Side-chain replacements in a nanobody against a Capnocytophaga winged helix protein

The target was the ArnR1-like winged helix-turn-helix domain-containing protein from Capnocytophaga.

Target sequence: MLLEEKIYLLQLIRDVNKGEEVSIPSIDRRIIRKYPEIIYQGKLKMYLSDLEEEGYLAFVDAITLQLTQKGKDCLTLYKPQQE

Starting nanobody, numbered sequentially rather than by an antibody scheme: QVQLVESGGGSVQAGGSLRLSCAASGNTSSIRVMGWFRQAPGKEREGVAALEIGKGKTYYADSVKGRFTVSLDNAKNTVYLQMNSLKPEDTALYYCAALVLYYDASRGRPVSELYWGQGTQVTVSA

Predicted starting complex, target first:
């Protein structure tokens, strides 16, 4: 997973309900628009698991995500979308 | 592994200036972003300023724009925060942070890590 893909996924999760209890179906359509290969090659679950292992998010259940403080701090530090 | 050491904090009257330093050591070539956070007592930690390594792009919180400047000395792997026109509201513990990207052999993939300094206190009196 490229750094820009990582940042995009974390930003997308933050933008839904401020990263609180975000369902994976709620973000799929936006991922398809920006990085269709993540969805069509079945990479999304692996990428989300990698982000959890690194401590940026947590699975609340099989399809529900929670952004961690580390995830929030990462997005605060790296702000590529300041336009 | 990256280690960050802040310095330059202190007490100053409103309208004064301070310059914070954050020296990075260890695997510094893997750093992608360096920046500053601050936390006042009873408040959440907030981002202050950041600098992308390589591109040199800088980012500032709205509350500090025009007063604070972040800069980098590549030769010393040191990021600075020049703080001018200080206000009592700027009183906080200031942390340096770095986003690092490296290949993790045990995982067989690139990983990113967020490293923190110990913090340096800035106190601005009216």
């Amino acid at each position: 997973m490229l750094l820009e893909e990582k940042i995009y996924l974390l930003q997308l999760i933050r933008d839904v309900n401020k990263g609180e209890e975000v369902s994976i179906p709620s973000i799929d359509r936006r991922i398809i628009r920006k990085y269709p290969e993540i969805i069509y090659q079945g990479k999304l679950k692996m990428y989300l698991s990698d982000l959890e292992e690194e401590g940026y998010l947590a699975f609340v259940d099989a399809i529900t995500l929670q952004l961690t403080q580390k995830g929030k701090d990462c997005l605060t530090l790296y702000k590529p979308q300041q336009e | 592994q990256v280690q960050l050491v802040e310095s330059g904090g202190g007490s100053v009257q409103a309208g004064g200036s301070l310059r914070l330093s954050c020296a990075a050591s260890g695997n510094t070539s893997s750093i992608r972003v360096m920046g500053w956070f601050r936390q006042a007592p009873g408040k959440e930690r907030e981002g202050v300023a950041a600098l992308e390594i390589g591109k040199g792009k800088t980012y500032y919180a709205d509350s500090v724009k025009g007063r604070f400047t972040v800069s980098l000395d590549n030769a010393k792997n040191t990021v600075y925060l020049q703080m001018n026109s200080l206000k009592p509201e700027d009183t906080a513990l200031y942390y340096c942070a770095a986003l690092v990207l490296y290949y993790d052999a045990s995982r067989g993939r690139p990983v990113s890590e967020l490293y923190w300094g110990q913090g340096t206190q800035v106190t601005v009196s009216a």

All structures and outcomes here were computed, so each verdict reflects a predicted interface and not an assay.

The first variant was G35F/Y59E, with the starting nanobody as the reference. Gly35 in CDR1 had grazed target Leu77, and Tyr59 in CDR2 had rested on target Lys79 and Pro80. The variant ranked worse. Phe35 reached target Cys74 and Thr76, and Glu59 met Leu77, but binder Val33 and Phe37 both lost Leu77, and Val33 also left target Tyr78. Disturbed hydrophobic packing was a likely cause, though either replacement could have been responsible.

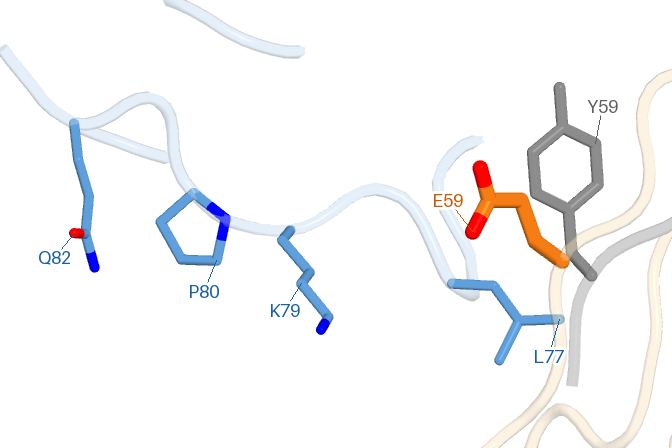
Y59E with target Leu77, Lys79, Pro80 and Gln82, showing the old side chain in gray, the new one in orange and target residues in blue. Here and below, any dashes link polar atoms that lie close in one sampled model; only those that persist from model to model count as bonds in the text.

R107Q replaced a CDR3 arginine that lay against target Glu53 and formed a salt bridge with it. Predicted affinity was lower. The neutral glutamine hardly reached Glu53, suggesting that a long, positive side chain suited this acidic spot.

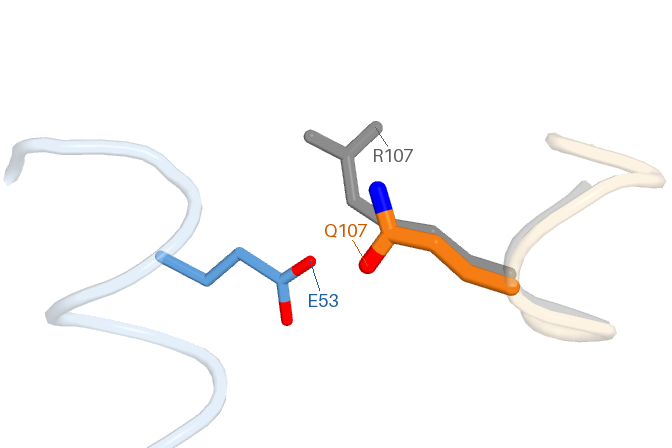
R107Q beside target Glu53.

L114D changed a CDR3 leucine that leaned on target Asp73. This variant came out far behind in the prediction. It could not be placed reliably on the target, so there were no new contacts to interpret. Repulsion between neighboring carboxylates and the loss of nonpolar surface were both plausible.

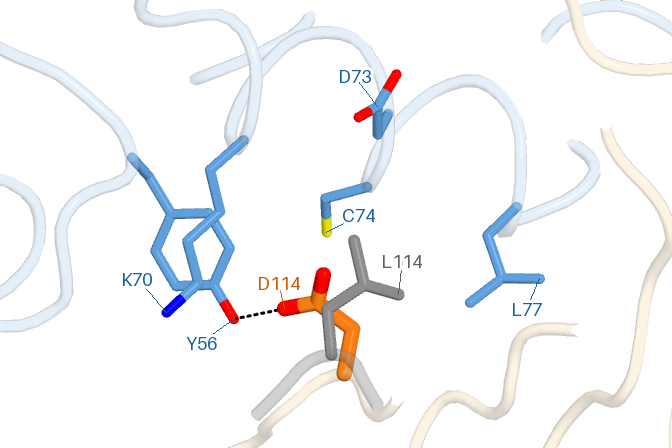
L114D among target Tyr56, Lys70, Asp73, Cys74 and Leu77.

R107K exchanged the arginine paired with target Glu53 for another basic residue. The ranking was about the same, and Arg107 stayed. Lysine still lay against Glu53, though without the salt bridge. Set beside the glutamine result, this suggested that reach and positive charge mattered more than the exact pairing.

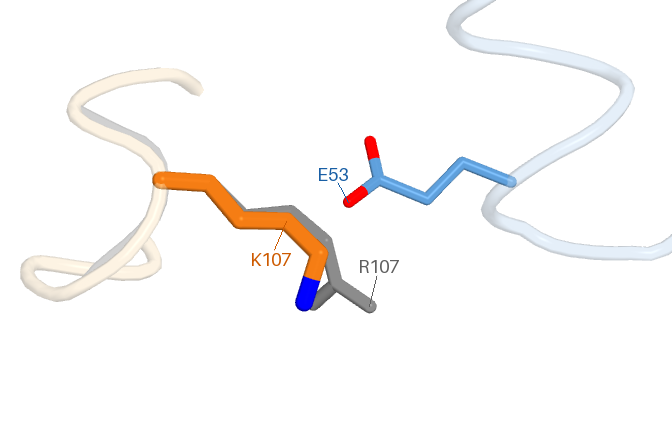
R107K next to target Glu53.

S112L replaced a CDR3 serine that hydrogen-bonded to target Lys6 and Tyr56 and made backbone hydrogen bonds to Glu54 and Tyr56. The predicted effect was positive, and the variant became the reference. Leucine kept the backbone bonds while settling against target Leu3, Lys6 and Tyr56. Elsewhere, binder Leu99 gained contact with target Leu77, and binder Arg109 came near the similarly charged target Lys6. Nonpolar packing apparently offered more than the serine hydroxyl had.

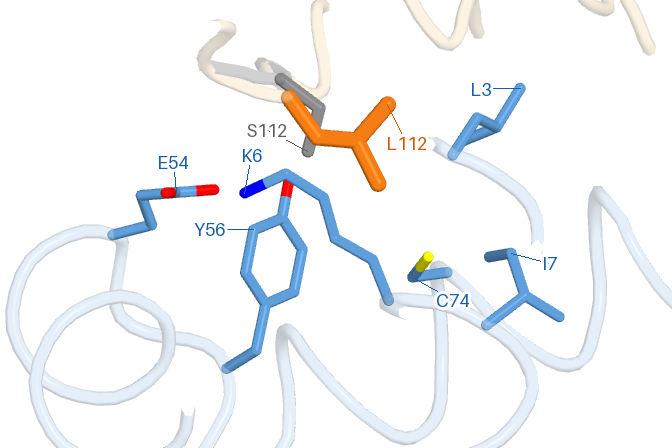
S112L amid target Leu3, Lys6, Ile7, Glu54, Tyr56 and Cys74.

L112Y put an aromatic ring where that leucine touched target Leu3, Lys6 and Tyr56. It ranked far worse. Tyrosine lost the packing against Tyr56 and the backbone bond to target Glu54, while binder Arg32 and Leu99 parted from target Leu3 and Leu77, respectively. The ring was probably too bulky to let the loop sit as before.

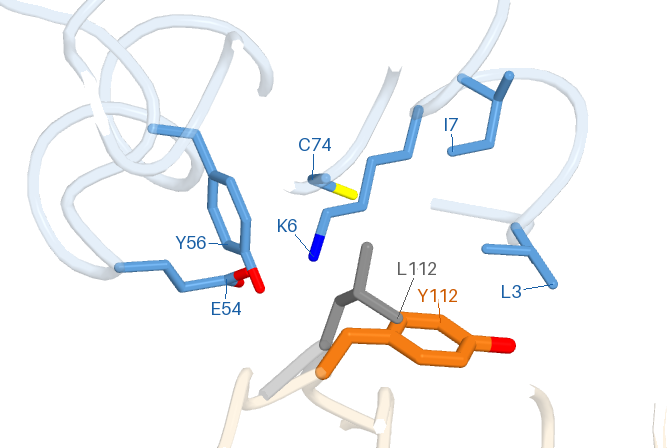
L112Y with target Leu3, Lys6, Glu54 and Tyr56.

R109H altered the CDR3 arginine that formed salt bridges with target Asp50, Glu53 and Glu54. Predicted affinity was much lower. Histidine touched and hydrogen-bonded to Asp50, but the salt bridges vanished, as did the backbone bond from binder Leu112 to target Glu54. A shorter, mostly neutral side chain seemed unable to span this acidic helix face.

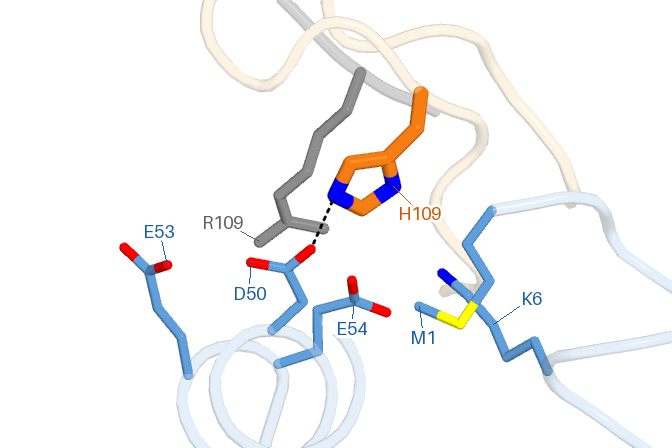
R109H near target Lys6, Asp50, Glu53 and Glu54.

A98R/R109K combined two CDR3 replacements. Ala98 had only brushed target Leu77, whereas Arg109 had engaged the acidic cluster. The predicted effect was strongly negative. Arg98 made little more contact than alanine, and Lys109 bridged to target Asp50 and Glu53 but missed Glu54. Lysine may have lacked the breadth of arginine's guanidinium group, although a cost from the bulky Arg98 could not be excluded.

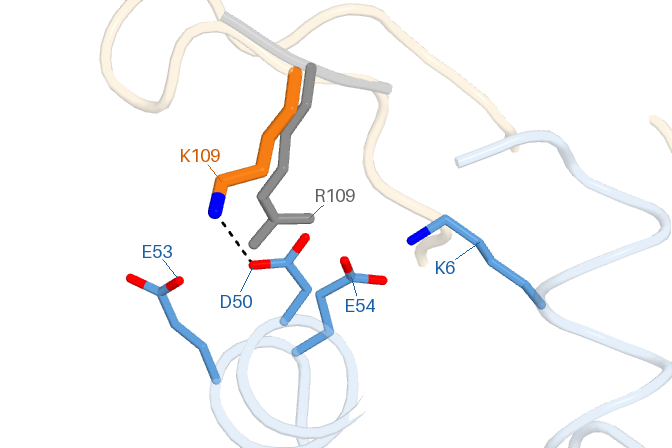
R109K facing target Lys6, Asp50, Glu53 and Glu54.

G35R/Y59W enlarged the glycine at the edge of target Leu77 and the tyrosine that, in this reference, rested on target Pro80. The pair finished far behind in the prediction. Arg35 pressed on Leu77 and hydrogen-bonded to the backbone of target Thr76, while Trp59 moved to Gln81. Binder Val33, Phe37 and Leu99 lost contact with target Tyr78, Asp73 and Cys74, respectively. As with Phe35, a large residue may have crowded its neighbors, but position 35 was never changed alone.

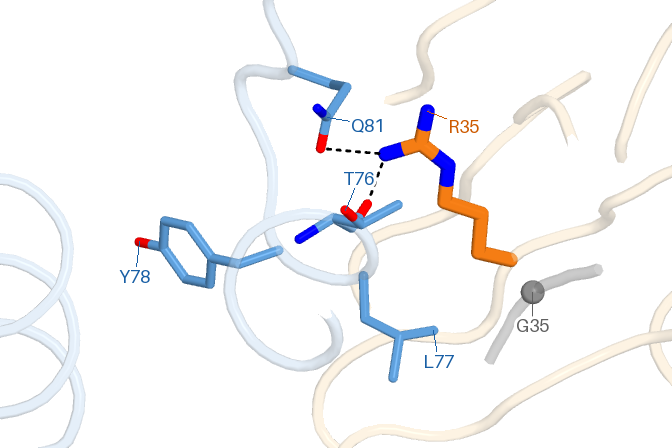
G35R alongside target Thr76, Leu77, Tyr78 and Gln81.

Y59F removed the hydroxyl from the tyrosine on target Pro80. The predicted effect was neutral, and the reference was kept. Phenylalanine lay against target Lys79 instead, so the hydroxyl appeared dispensable along this loop.

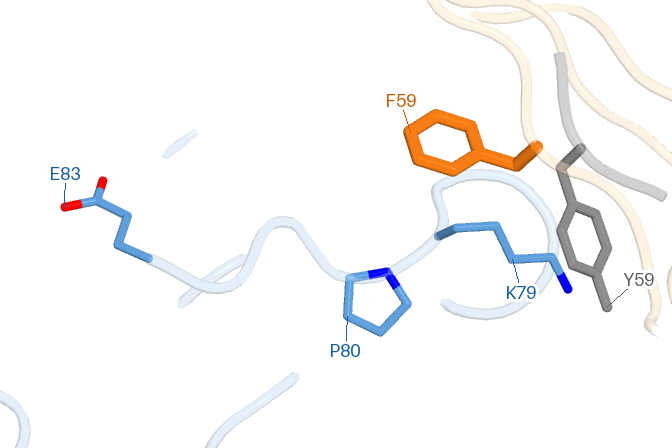
Y59F with target Lys79, Pro80 and Glu83.

L112M offered a flexible nonpolar chain in place of the leucine against target Leu3, Lys6 and Tyr56. It came out about level in the prediction, and Leu112 was retained. Methionine preserved that packing and the backbone bonds and also reached target Cys74. Binder Leu101 gained target Leu3 and Lys6, while binder Leu99 lost target Leu77. The site seemed to accept either medium-sized hydrophobic residue.

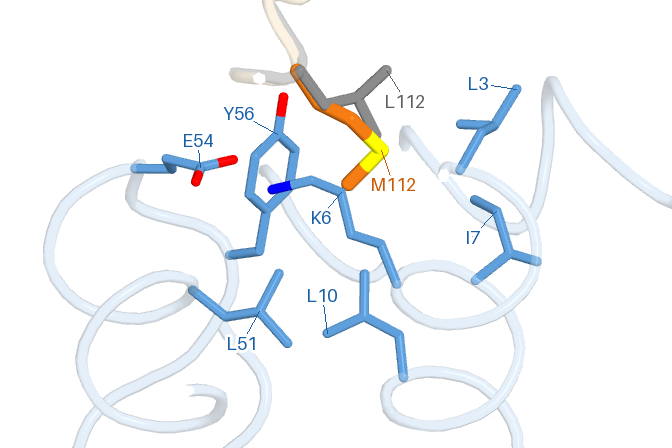
L112M among target Leu3, Lys6, Ile7, Leu10, Leu51, Glu54 and Tyr56.

L112F exchanged the same leucine, seated on target Leu3, Lys6 and Tyr56, for phenylalanine. Predicted affinity was far lower. The ring added contacts with target Ile7 and Tyr78, but the backbone bond to Glu54 broke, and binder Arg32 and Arg107 lost their packing against target Leu3 and Glu53, respectively. Wider contact apparently did not make up for a less well seated loop.

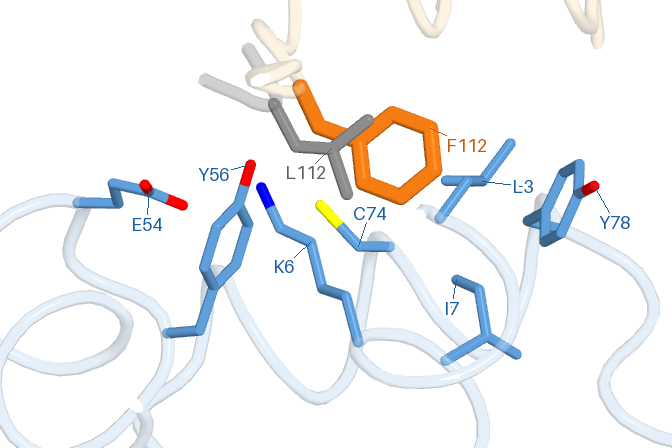
L112F surrounded by target Leu3, Lys6, Ile7, Glu54, Tyr56 and Tyr78.

L112Q introduced an amide where leucine met target Leu3, Lys6 and Tyr56. The variant ranked much worse. Glutamine packed against Lys6 alone and lost the backbone bond to target Glu54. Since it is close to methionine in size, polarity was the likelier problem.

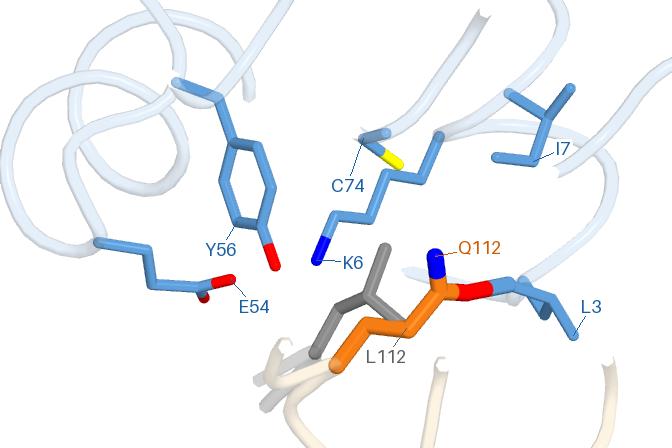
L112Q with target Leu3, Lys6, Glu54 and Tyr56.

E52R/L112F changed both the leucine at that site and Glu52 in CDR2, which hydrogen-bonded to target Gln81 in the reference. The predicted effect was negative. Arg52 lay against target Tyr78 and hydrogen-bonded to it, while Phe112 again lacked the backbone bond to target Glu54. The setback was smaller than with L112F alone, suggesting that Arg52 partly compensated.

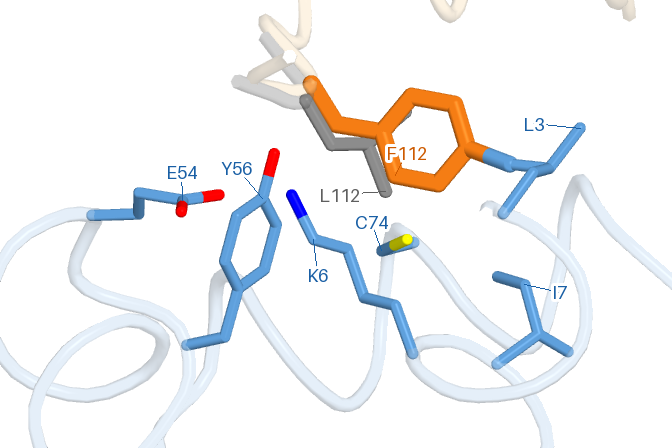
L112F beside target Leu3, Lys6, Ile7, Glu54, Tyr56 and Cys74.

E52K reversed the charge of the glutamate bonded to target Gln81. It came out ahead in the prediction and joined S112L in the reference. Lys52 packed against target Tyr78 and hydrogen-bonded to it, binder Ala50 gained target Pro80, and binder Leu101 gained target Lys6. Engaging Tyr78 probably helped, as it may have with arginine. Glu52 had made similar contacts in the starting model, however, so removing the negative charge may also have mattered.

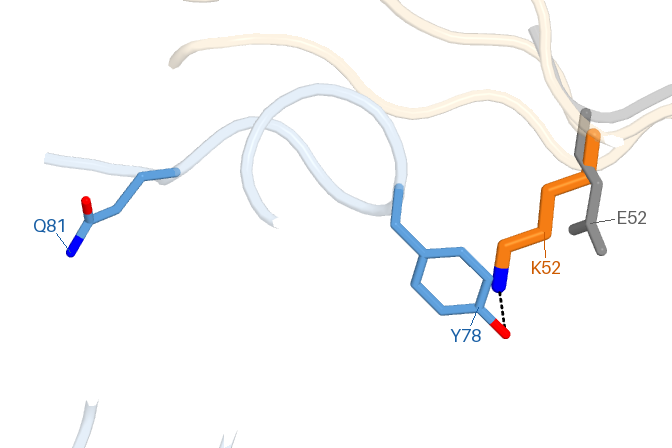
E52K with target Tyr78 and Gln81.

L112N placed a short amide where leucine still contacted target Leu3, Lys6 and Tyr56. Against the new reference, it ranked far worse. Asparagine kept its packing only with Lys6 and gave up the backbone bond to target Glu54. Like glutamine, it seemed too polar to substitute for leucine, and unlike the smaller serine it did not preserve the backbone pairing.

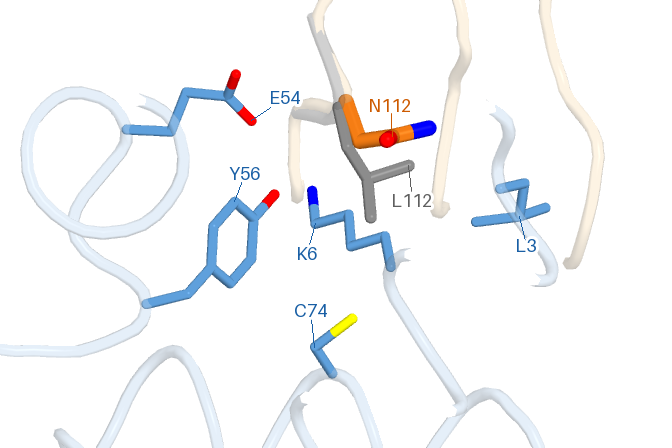
L112N near target Leu3, Lys6, Glu54, Tyr56 and Cys74.

K52H/P110E replaced the lysine on target Tyr78 and a CDR3 proline whose backbone hydrogen-bonded to target Lys6. Predicted affinity was higher, and both replacements were carried forward. His52 stayed against Tyr78 and now hydrogen-bonded to its backbone, Glu110 kept the backbone bond to Lys6, and binder Leu99 also reached Tyr78. A closer fit around Tyr78 or a favorable charge near Lys6 could have contributed, but no salt bridge from Glu110 appeared, and neither replacement was tested alone.

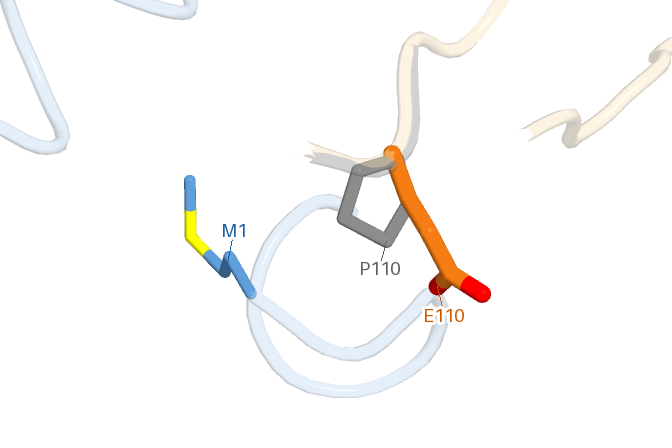
P110E with target Met1.

That variant was the best overall. It differed from the starting nanobody by E52H/P110E/S112L, ranked far better than it, and had a confidently predicted interface.

Final sequence: QVQLVESGGGSVQAGGSLRLSCAASGNTSSIRVMGWFRQAPGKEREGVAALHIGKGKTYYADSVKGRFTVSLDNAKNTVYLQMNSLKPEDTALYYCAALVLYYDASRGREVLELYWGQGTQVTVSA

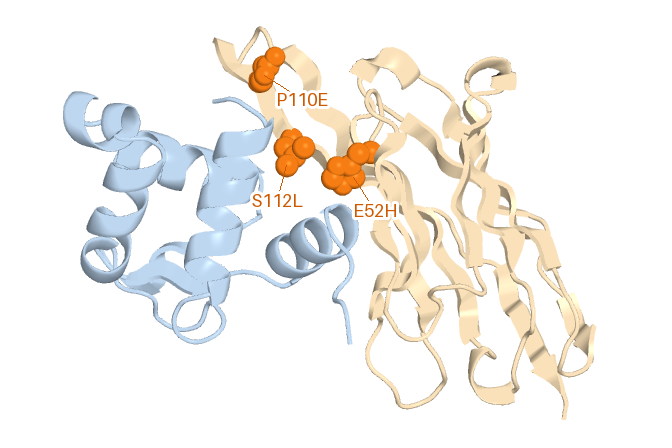
The whole final complex, with the target in pale blue, the binder in pale orange and side chains that differ from the start as orange spheres.

Taken together, the predictions favored long, basic side chains opposite the target's acidic Asp50, Glu53 and Glu54: arginine at binder position 109, and arginine or lysine at 107. At binder position 112 they favored leucine or methionine, which covered target Leu3, Lys6 and Tyr56 while preserving the backbone bonds to Glu54 and Tyr56. The target stretch from Asp73 to Pro80 was held by a largely nonpolar binder surface that included Val33, Phe37, Ala50, Leu99, Leu114 and Trp116, with tyrosine or phenylalanine at 59. Facing target Tyr78, lysine was preferred to glutamate at binder position 52, and histidine there together with Glu110 ranked higher still.

The predictions disfavored aromatic or amide side chains at binder position 112, loss of positive charge at 107 or 109, and aspartate at 114 beside target Asp73. Large residues at binder position 35 also looked unfavorable, though that evidence came only from paired replacements.